The target is an outer membrane usher protein from Gammaproteobacteria, possibly a single domain of it.

Target sequence: MDIENSVITTTLTEGAIGYAKLDTRKGYQIMGVIRLADGSHPPLGISVKDETSHKELGLVADGGFVYLNGIQDDSKLTLRWGDKSCFIQPPKSSNLTTGTVILPCIS

Starting nanobody, numbered sequentially along the chain: QVQLQESGGGLVQAGGSLRLSCAASGSISSFAYMGWYRQAPGKQRELVAVIIIGVTSYADSVKGRFTISRDNAKNTVYLQMDSLRPEDTAVYYCNAQANDPSATRYWGQGTQVTVSS

The predicted pose of the binder on its target:
């Protein structure tokens, strides 16, 4: 059966044994800039959390920059600060580009 | 298991300088970020400075006075604090996040910085 870090190339090889050990939830990374509908960004230091697990996957830095770690294709992300909140649907691993992506955070 | 150990705190006169260090030990190959938070009496813990994948960020209250740096070979992060003010008085905590799917956050025990007028 397919697992979260399994790839379309599921050929089992000796060279892949180290990646096939029991970490079935290995995620991917995103470098992004978070933007709200008004073009602004959340404040410095706000956590970007997985909606389901509540794990912090990244921290908002200057200008809305964020490095997100442990993203799954089915992840949905939430941010909360003061009386505000927003969510991000991250791009799928198959749609990632190199470099920094814009991450709209929708209320 | 990862441990973070802060050092360099102490008592200093306003206008003075301190340099904090935080060394990481344990079986982890890299961190997504390392940085510093502080908590003053009666206040919530706040982010002071962080390095995320080589990019530095600072709270507005410390910009131009504090400098964060990282020595990857030693798994150590530093906070150079210049032009210190009494309002910088706080316990300073080192923080890091594992660069793996666990995204585990680690915290040091904290080091007291007291700035007297």
């Amino acid at each position: 059966m397919d697992i979260e870090n399994s790839v379309i190339t599921t050929t089992l090889t000796e060279g892949a044994i180290g990646y096939a050990k029991l970490d079935t939830r290995k995620g991917y990374q995103i470098m992004g800039v978070i933007r709200l509908a008004d073009g602004s960004h959340p404040p410095l230091g706000i956590s970007v959390k997985d909606e389901t697990s509540h794990k912090e996957l990244g921290l908002v830095a200057d200008g809305g920059f964020v490095y997100l770690n442990g993203i799954q294709d089915d992840s949905k992300l939430t941010l909360r600060w003061g009386d505000k909140s927003c969510f991000i649907q991250p791009p799928k691993s198959s749609n990632l580009t190199t470099g920094t992506v814009i991450l709209p955070c929708i209320s | 298991q990862v441990q973070l150990q802060e050092s360099g705190g102490g008592l200093v006169q306003a206008g003075g300088s301190l340099r904090l260090s935080c060394a990481a030990s344990g079986s982890i190959s890299s961190f997504a970020y390392m940085g510093w938070y502080r908590q003053a009496p009666g206040k919530q813990r706040e982010l002071v400075a962080v390095i995320i994948i080589g990019v530095t960020s600072y709270a507005d209250s410390v910009k131009g006075r504090f400098t964060i740096s990282r020595d990857n070979a030693k798994n150590t992060v530093y906070l150079q604090m210049d032009s210190l003010r009494p309002e910088d008085t706080a316990v300073y905590y080192c923080n890091a996040q594992a660069n793996d799917p666990s995204a585990t956050r680690y915290w040091g025990q904290g080091t007291q910085v007291t700035v007297s007028s």

Nothing was measured in the laboratory: all structures and changes in binding described here are computed predictions.

## Design 1: A103G, R105S

Both mutations fell in the nanobody's CDR3. Ala103 had grazed the target's Glu56, Leu57 and Asn69, while Arg105 lay against Glu56 and formed a salt bridge with it. The design came out far behind the starting baseline in the prediction, with no reliable binding pose. Serine cannot supply that charge pair and glycine may have loosened the loop, but either could have been responsible.

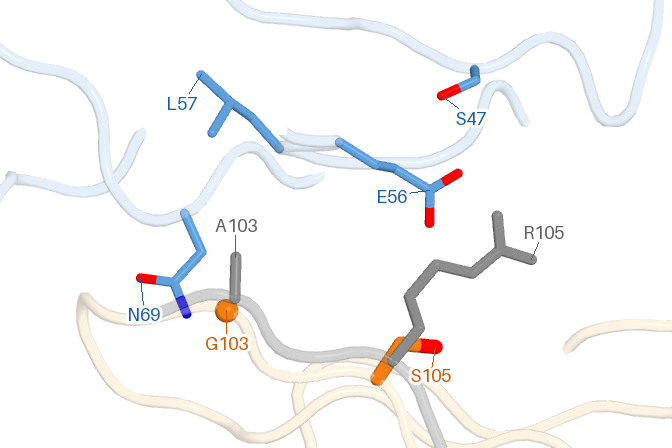
R105S and A103G near target Glu56, Leu57 and Asn69, with old side chains gray, new ones orange and target residues blue. The close-ups each come from a single predicted structure, whose polar contacts are dashed; only those that persist from model to model count as bonds in the text.

## Design 2: Q97F

Gln97 in CDR3 had hydrogen-bonded to the backbone of the target's Glu56. With phenylalanine there, the prediction was about level, and the baseline stayed. The ring rested against target Glu56 and Leu57, so nonpolar contact may have compensated for the missing hydrogen bond.

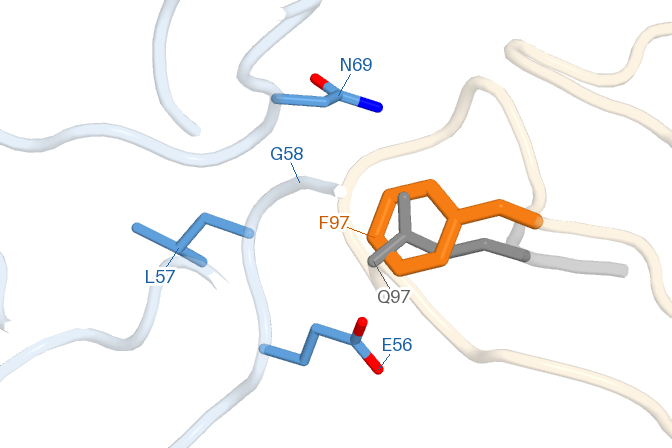
Q97F beside target Glu56, Leu57 and Gly58.

## Design 3: Y58W, P101D

Tyr58 in CDR2 had brushed the target's Leu44 and Asp62, and Pro101 in CDR3 had leaned on its Lys26. This pair fell behind in the prediction and could not be placed with confidence. Aspartate near a lysine might look attractive, but losing proline's rigidity, or adding tryptophan's bulk, may have outweighed any benefit.

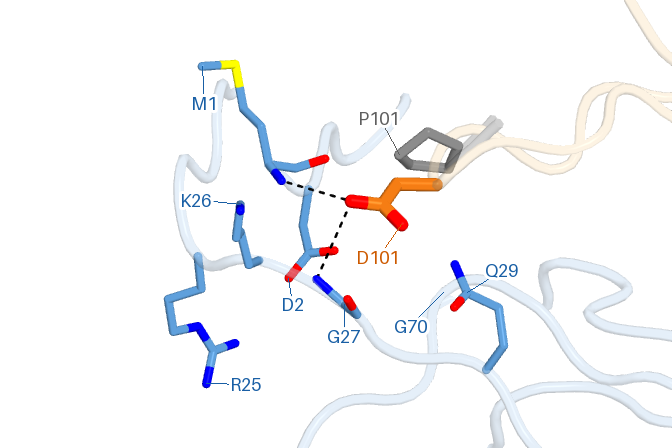
P101D near target Arg25, Lys26 and Gly27.

## Design 4: I52V, I53V, V55I

These mutations redistributed bulk within CDR2. Ile52 had contacted the target's Leu59 and Phe65, Ile53 its Tyr67, and Val55 its Phe65. The design came out ahead in the prediction, and all three mutations entered the baseline.

Val52 now met target Ala61 and Phe65, Val53 reached both Phe65 and Tyr67, and Ile55 stayed on Phe65. The binder's Asn99 also settled against Tyr67. Valine and isoleucine are both hydrophobic and branched at the beta carbon, so the swaps probably refined the fit to this aromatic patch while preserving the loop's shape. Their separate contributions were unknown.

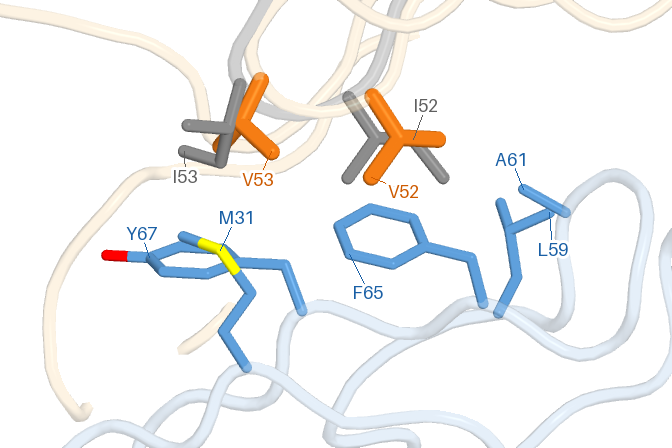
I52V and I53V among target Leu59, Ala61, Phe65 and Tyr67.

## Design 5: V53L, Y58G, D100N

Val53 had sat against the target's Phe65 and Tyr67. Tyr58 had only skimmed target Leu44 and Asp62, as Asp100 in CDR3 had Asn69. The prediction put the design far behind, without a dependable pose. Leucine branches differently from valine, and glycine removes a ring that may support the nanobody's own structure, though neither effect was isolated.

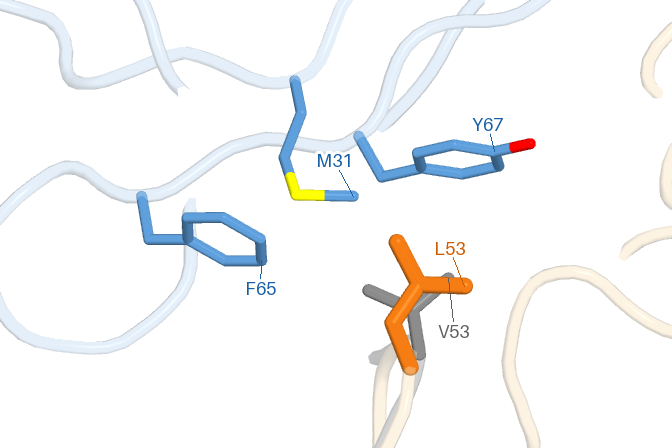
V53L laid onto the baseline's pose, near target Phe65 and Tyr67.

## Design 6: S57N

Ser57 in CDR2 had nestled against the target's Leu44 and Asp62, hydrogen-bonding to the Asp62 backbone. This mutation alone left the design far behind in the prediction, and no trustworthy pose emerged. Asparagine can also form hydrogen bonds, but it is larger and holds its polar atoms farther out. The site probably depended on serine's short reach.

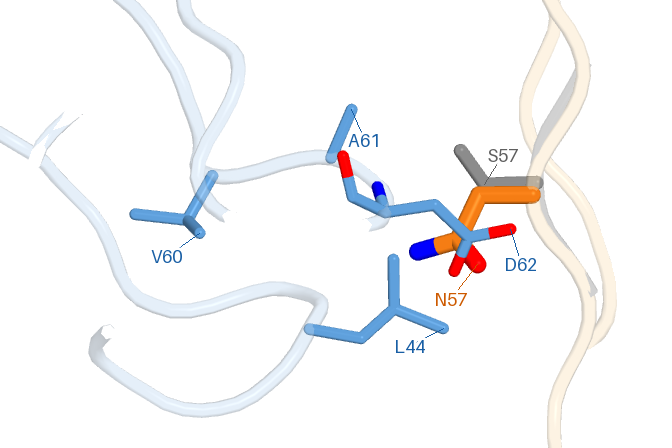
S57N laid onto the baseline's pose, near target Leu44, Ala61 and Asp62.

## Design 7: Q97H

Histidine replaced Gln97, the hydrogen-bond partner of the target's Glu56 backbone. The design came out far behind in the prediction, its placement uncertain. Losing that bond was an insufficient explanation, since phenylalanine had been tolerated. A rigid polar ring may have left its nitrogens without suitable partners.

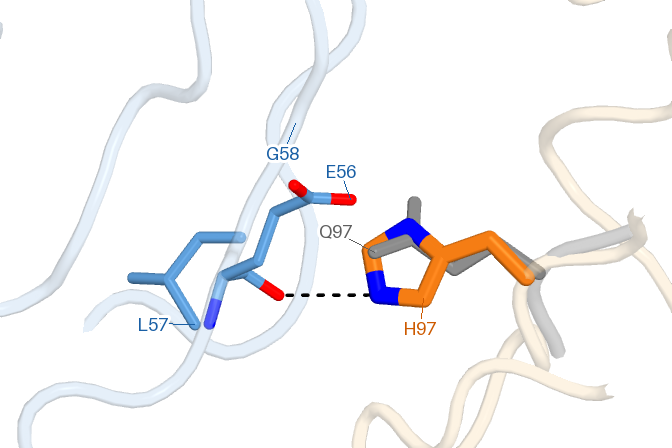
Q97H beside target Glu56, Leu57 and Gly58.

## Design 8: V52N, A59P

In CDR2, Val52 had lain against the target's Ala61 and Phe65, while Ala59 had only a passing contact with its Leu44. The pair landed far behind in the prediction, with no settled pose. Asparagine brought a polar amide to a hydrophobic patch, and proline constrained the backbone; either might have disturbed CDR2.

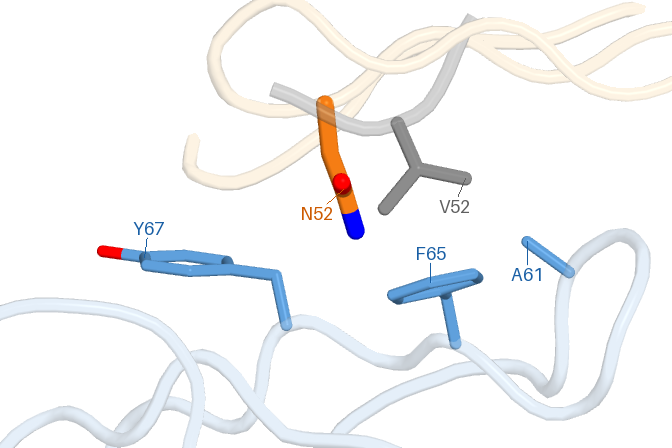
V52N near target Ala61, Phe65 and Tyr67.

## Design 9: Y58R, N99H, R105K

Tyr58 had been at the fringe of the target's Leu44 and Asp62. Asn99 in CDR3 had rested on target Tyr67 and hydrogen-bonded to it and to Asn69, while Arg105 paired with Glu56. In the prediction, this combination trailed far behind and lacked a credible pose. Histidine and lysine look like conservative replacements, but both reposition the polar atoms, which may have upset the CDR3 contacts.

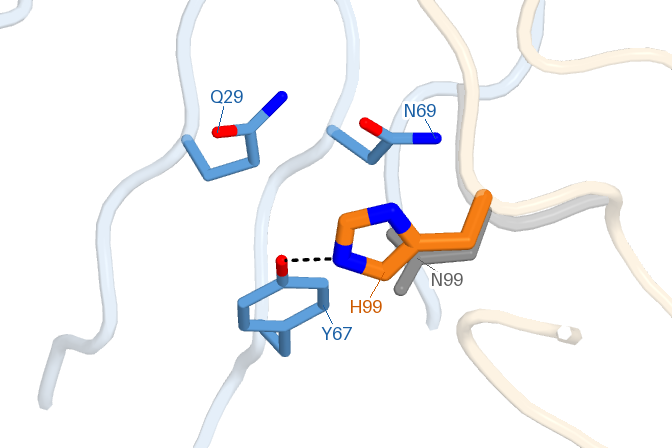
N99H near target Gln29, Tyr67 and Asn69.

## Design 10: Y33F, V53F, D100N

Tyr33 in CDR1 had hydrogen-bonded to the target's Glu56 and leaned on its Leu59. Val53 had contacted target Phe65 and Tyr67, and Asp100 had grazed Asn69. The design finished far behind in the prediction, with its binding mode unresolved. Phenylalanine may have been too large for the space Val53 filled, although the accompanying mutations prevented a firm assignment.

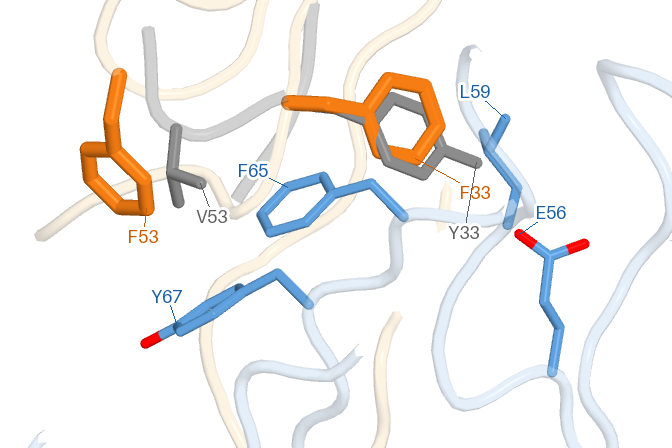
V53F and Y33F laid onto the baseline's pose, near target Glu56, Leu59, Phe65 and Tyr67.

## Design 11: I55L, N99Y

Ile55 had covered part of the target's Phe65, and Asn99 had hydrogen-bonded to its Tyr67 and Asn69. These mutations came out far behind in the prediction and gave no convincing pose. Tyrosine probably could not reproduce the bonds of a compact amide, and leucine's different branching may also have mattered.

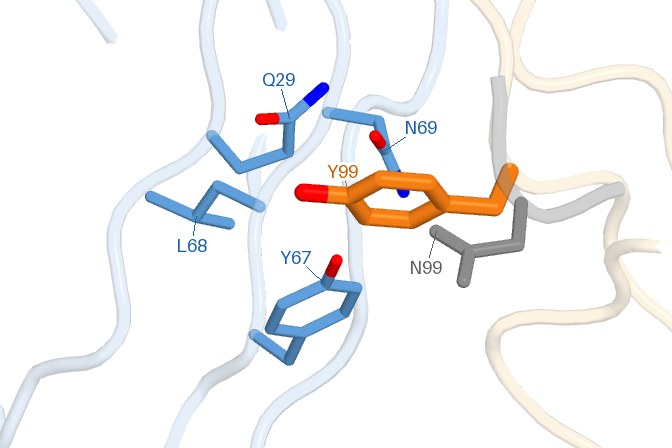
N99Y laid onto the baseline's pose, near target Tyr67, Leu68 and Asn69.

## Design 12: Y58F, S102R, R105G

Tyr58 had lightly touched the target's Leu44 and Asp62. In CDR3, the backbone of Ser102 had hydrogen-bonded to target Lys55, and Arg105 had bridged to Glu56. The prediction placed the design far behind, with no reliable pose. Glycine could not keep the salt bridge, while the new arginine may have brought unwelcome positive charge near Lys55.

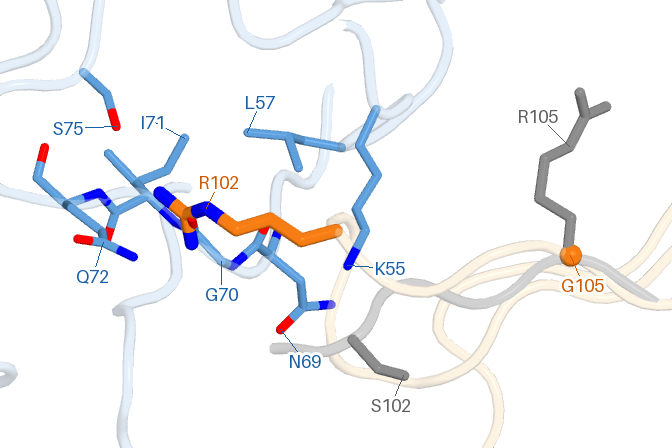
S102R and R105G laid onto the baseline's pose, near target Lys55, Leu57 and Asn69.

## Design 13: Q97R, D100N

Gln97 had bonded to the target's Glu56 backbone, and Asp100 had made slight contact with its Asn69. The design dropped far behind in the prediction and could not be positioned reliably. Arginine may have been hard to accommodate at position 97 despite the nearby glutamate. However, every design carrying D100N had fared poorly, so that mutation was also suspect.

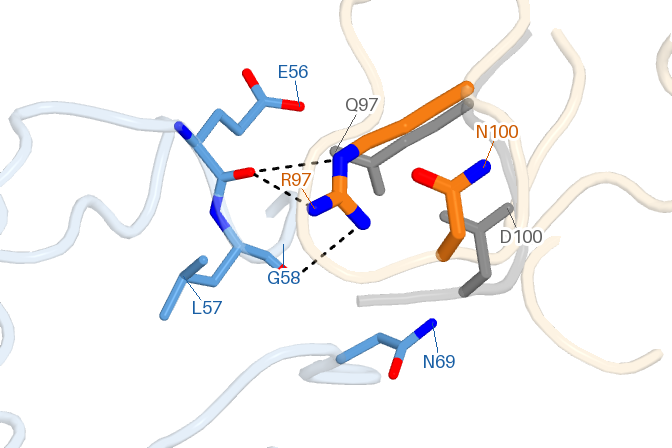
Q97R and D100N near target Glu56, Gly58 and Asn69.

## Design 14: Y58W, Q97H, R105K

Tyr58 had brushed the target's Leu44 and Asp62, while Gln97 and Arg105 engaged its Glu56 through a hydrogen bond and a salt bridge, respectively. Together, the mutations came out far behind in the prediction, leaving the pose in doubt. Q97H alone had done likewise, so little could be inferred about the other two.

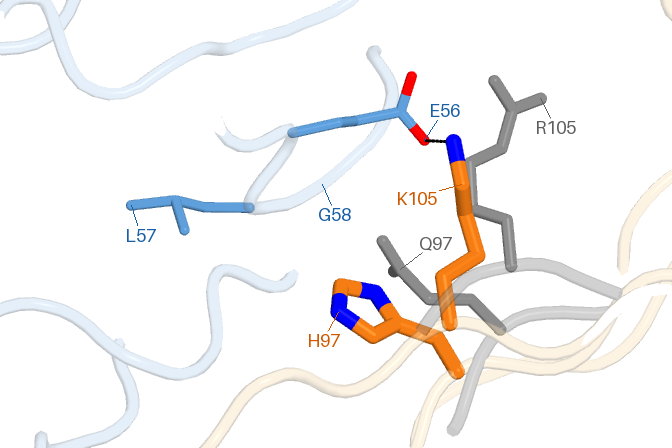
Q97H and R105K beside target Glu56, Leu57 and Gly58.

## Design 15: Y33Q

Tyr33 had offered a hydrogen bond to the target's Glu56 and a contact surface to its Leu59. Glutamine came out ahead in the prediction, and Y33Q joined the baseline.

Gln33 kept the Leu59 contact but not the hydrogen bond. The binder's Gln97 also lost its bond to the Glu56 backbone, while the backbone of its Pro101 gained one to target Lys55. A slimmer, more flexible side chain may have let the loops settle differently, though the contacts alone did not explain the gain.

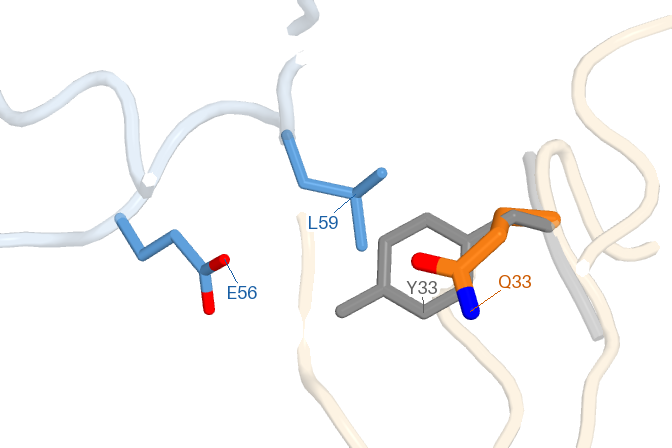
Y33Q near target Glu56 and Leu59.

## Design 16: V53Y, A103W, R105Y

Val53 had fitted against the target's Phe65 and Tyr67. Ala103 had skimmed target Lys55, Glu56, Leu57 and Asn69, and Arg105 had supplied the salt bridge to Glu56. The three aromatic replacements fell far behind in the prediction, without a dependable pose. Crowding at the two small positions and loss of the charge pair were both plausible causes.

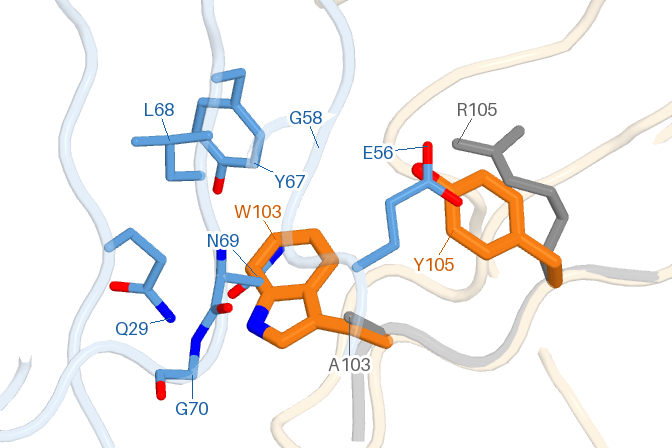
R105Y and A103W laid onto the baseline's pose, near target Glu56, Tyr67 and Asn69.

## Design 17: G54E, Q97M

Gly54 in CDR2 had no lasting contact with the target, and Gln97 by now only grazed target Glu56, Leu57 and Gly58. The prediction put this design ahead, and both mutations were carried into the baseline.

Met97 lay against target Glu56 and Gly58, while Glu54 made no steady contact. The binder's Val52 and Ser57 firmed up against target Ala61 and Leu44, respectively, and Pro101 lost its backbone bond to Lys55. Flexible, nonpolar methionine plausibly suited a site that had also accepted phenylalanine, but an indirect contribution from Glu54 could not be excluded.

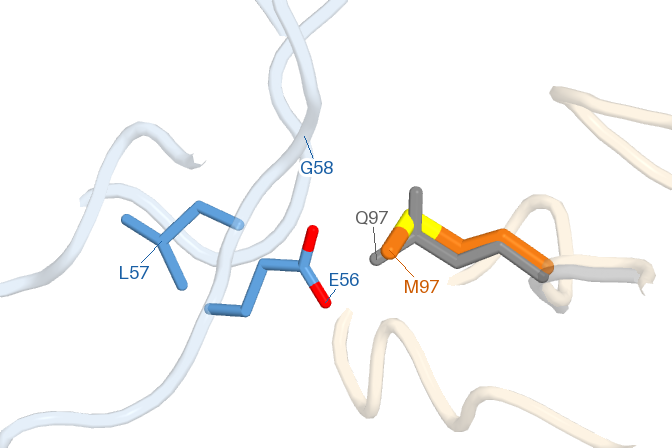
Q97M beside target Glu56, Leu57 and Gly58.

## Design 18: V50M, N99H

Val50 in CDR2 had just reached the target's Leu44 and Leu59. Asn99 had rested on target Tyr67 and hydrogen-bonded to it and to Asn69. The design came out far behind in the prediction.

Met50 nevertheless pressed against target Leu44, Leu59 and Ala61. His99 kept the contact and hydrogen bond with Tyr67, which Val52 now also touched, and the backbones of binder residues 98 to 100 bonded to Asn69. Meanwhile, Met97 lost its contacts with Glu56 and Gly58. CDR3 may have shifted unfavorably, but the contacts did not account for so large a setback.

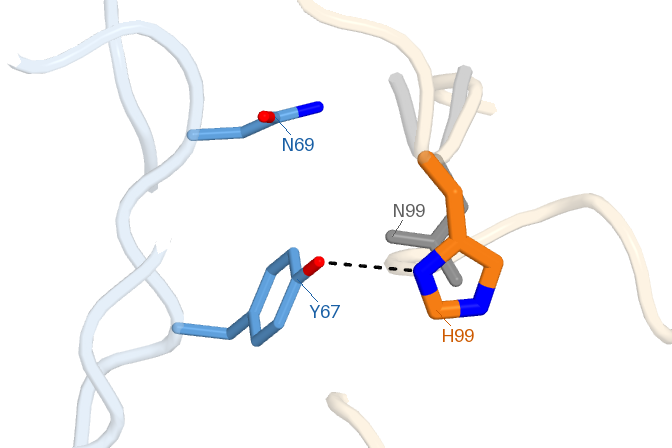
N99H beside target Tyr67 and Asn69.

## Design 19: Q33V, V52Y, T56N

Gln33 had contacted the target's Leu59, Val52 had sat against its Ala61, and Thr56 in CDR2 had brushed its Asp62. The combination ended far behind in the prediction, with no trustworthy pose. Tyrosine may have overfilled the space beside Ala61, although none of these mutations was examined alone.

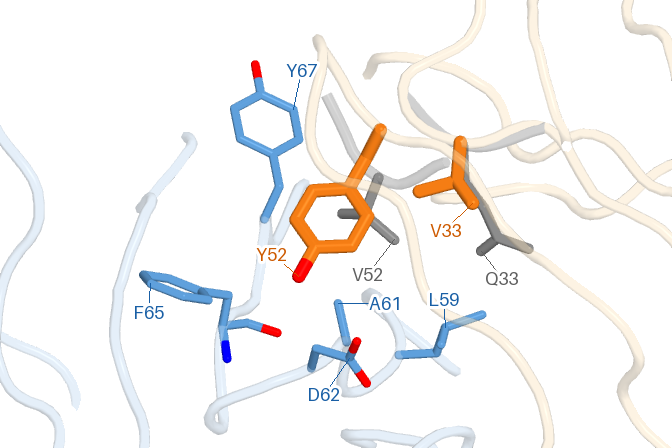
V52Y and Q33V laid onto the baseline's pose, near target Leu59, Ala61 and Phe65.

## What the predictions favor

Design 17 was the best overall, carrying Y33Q, I52V, I53V, G54E, V55I and Q97M. It came out far ahead of the starting nanobody in the prediction, with a confidently modelled interface.

Final sequence: QVQLQESGGGLVQAGGSLRLSCAASGSISSFAQMGWYRQAPGKQRELVAVIVVEITSYADSVKGRFTISRDNAKNTVYLQMDSLRPEDTAVYYCNAMANDPSATRYWGQGTQVTVSS

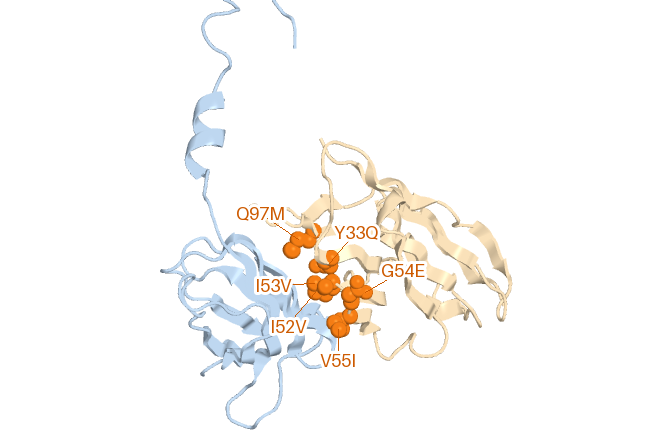
The whole final complex, with the target pale blue, the binder pale orange and side chains that differ from the start shown as orange spheres.

The predictions favored compact hydrophobic side chains over the target's strands: binder Val52 on Ala61, Val53 on Tyr67 and Ile55 on Phe65. The binder's Ala32 added contact with target Tyr67, and framework Leu47 with Leu44. At binder position 33, glutamine was preferred to tyrosine against target Leu59. Position 97 accepted nonpolar side chains, with methionine lying along target Glu56 and Gly58.

The favored polar contacts ran from binder Ser57 to the target's Asp62 backbone, from Asn99 to Tyr67 and Asn69, from the Ser102 backbone to Lys55, and from Arg105 to Glu56. Every design that replaced one of these binder residues fell far behind in the prediction, though only Ser57 was changed in isolation.

The clearest mutations to avoid were S57N and Q97H. Evidence from combinations also argued against aromatic rings at binder positions 52 and 53, a polar residue at 52, and replacement of Tyr58 or Asp100. Overall, the predictions favored modest adjustments of shape around a preserved set of polar anchors, and extra contacts alone did not guarantee stronger predicted binding.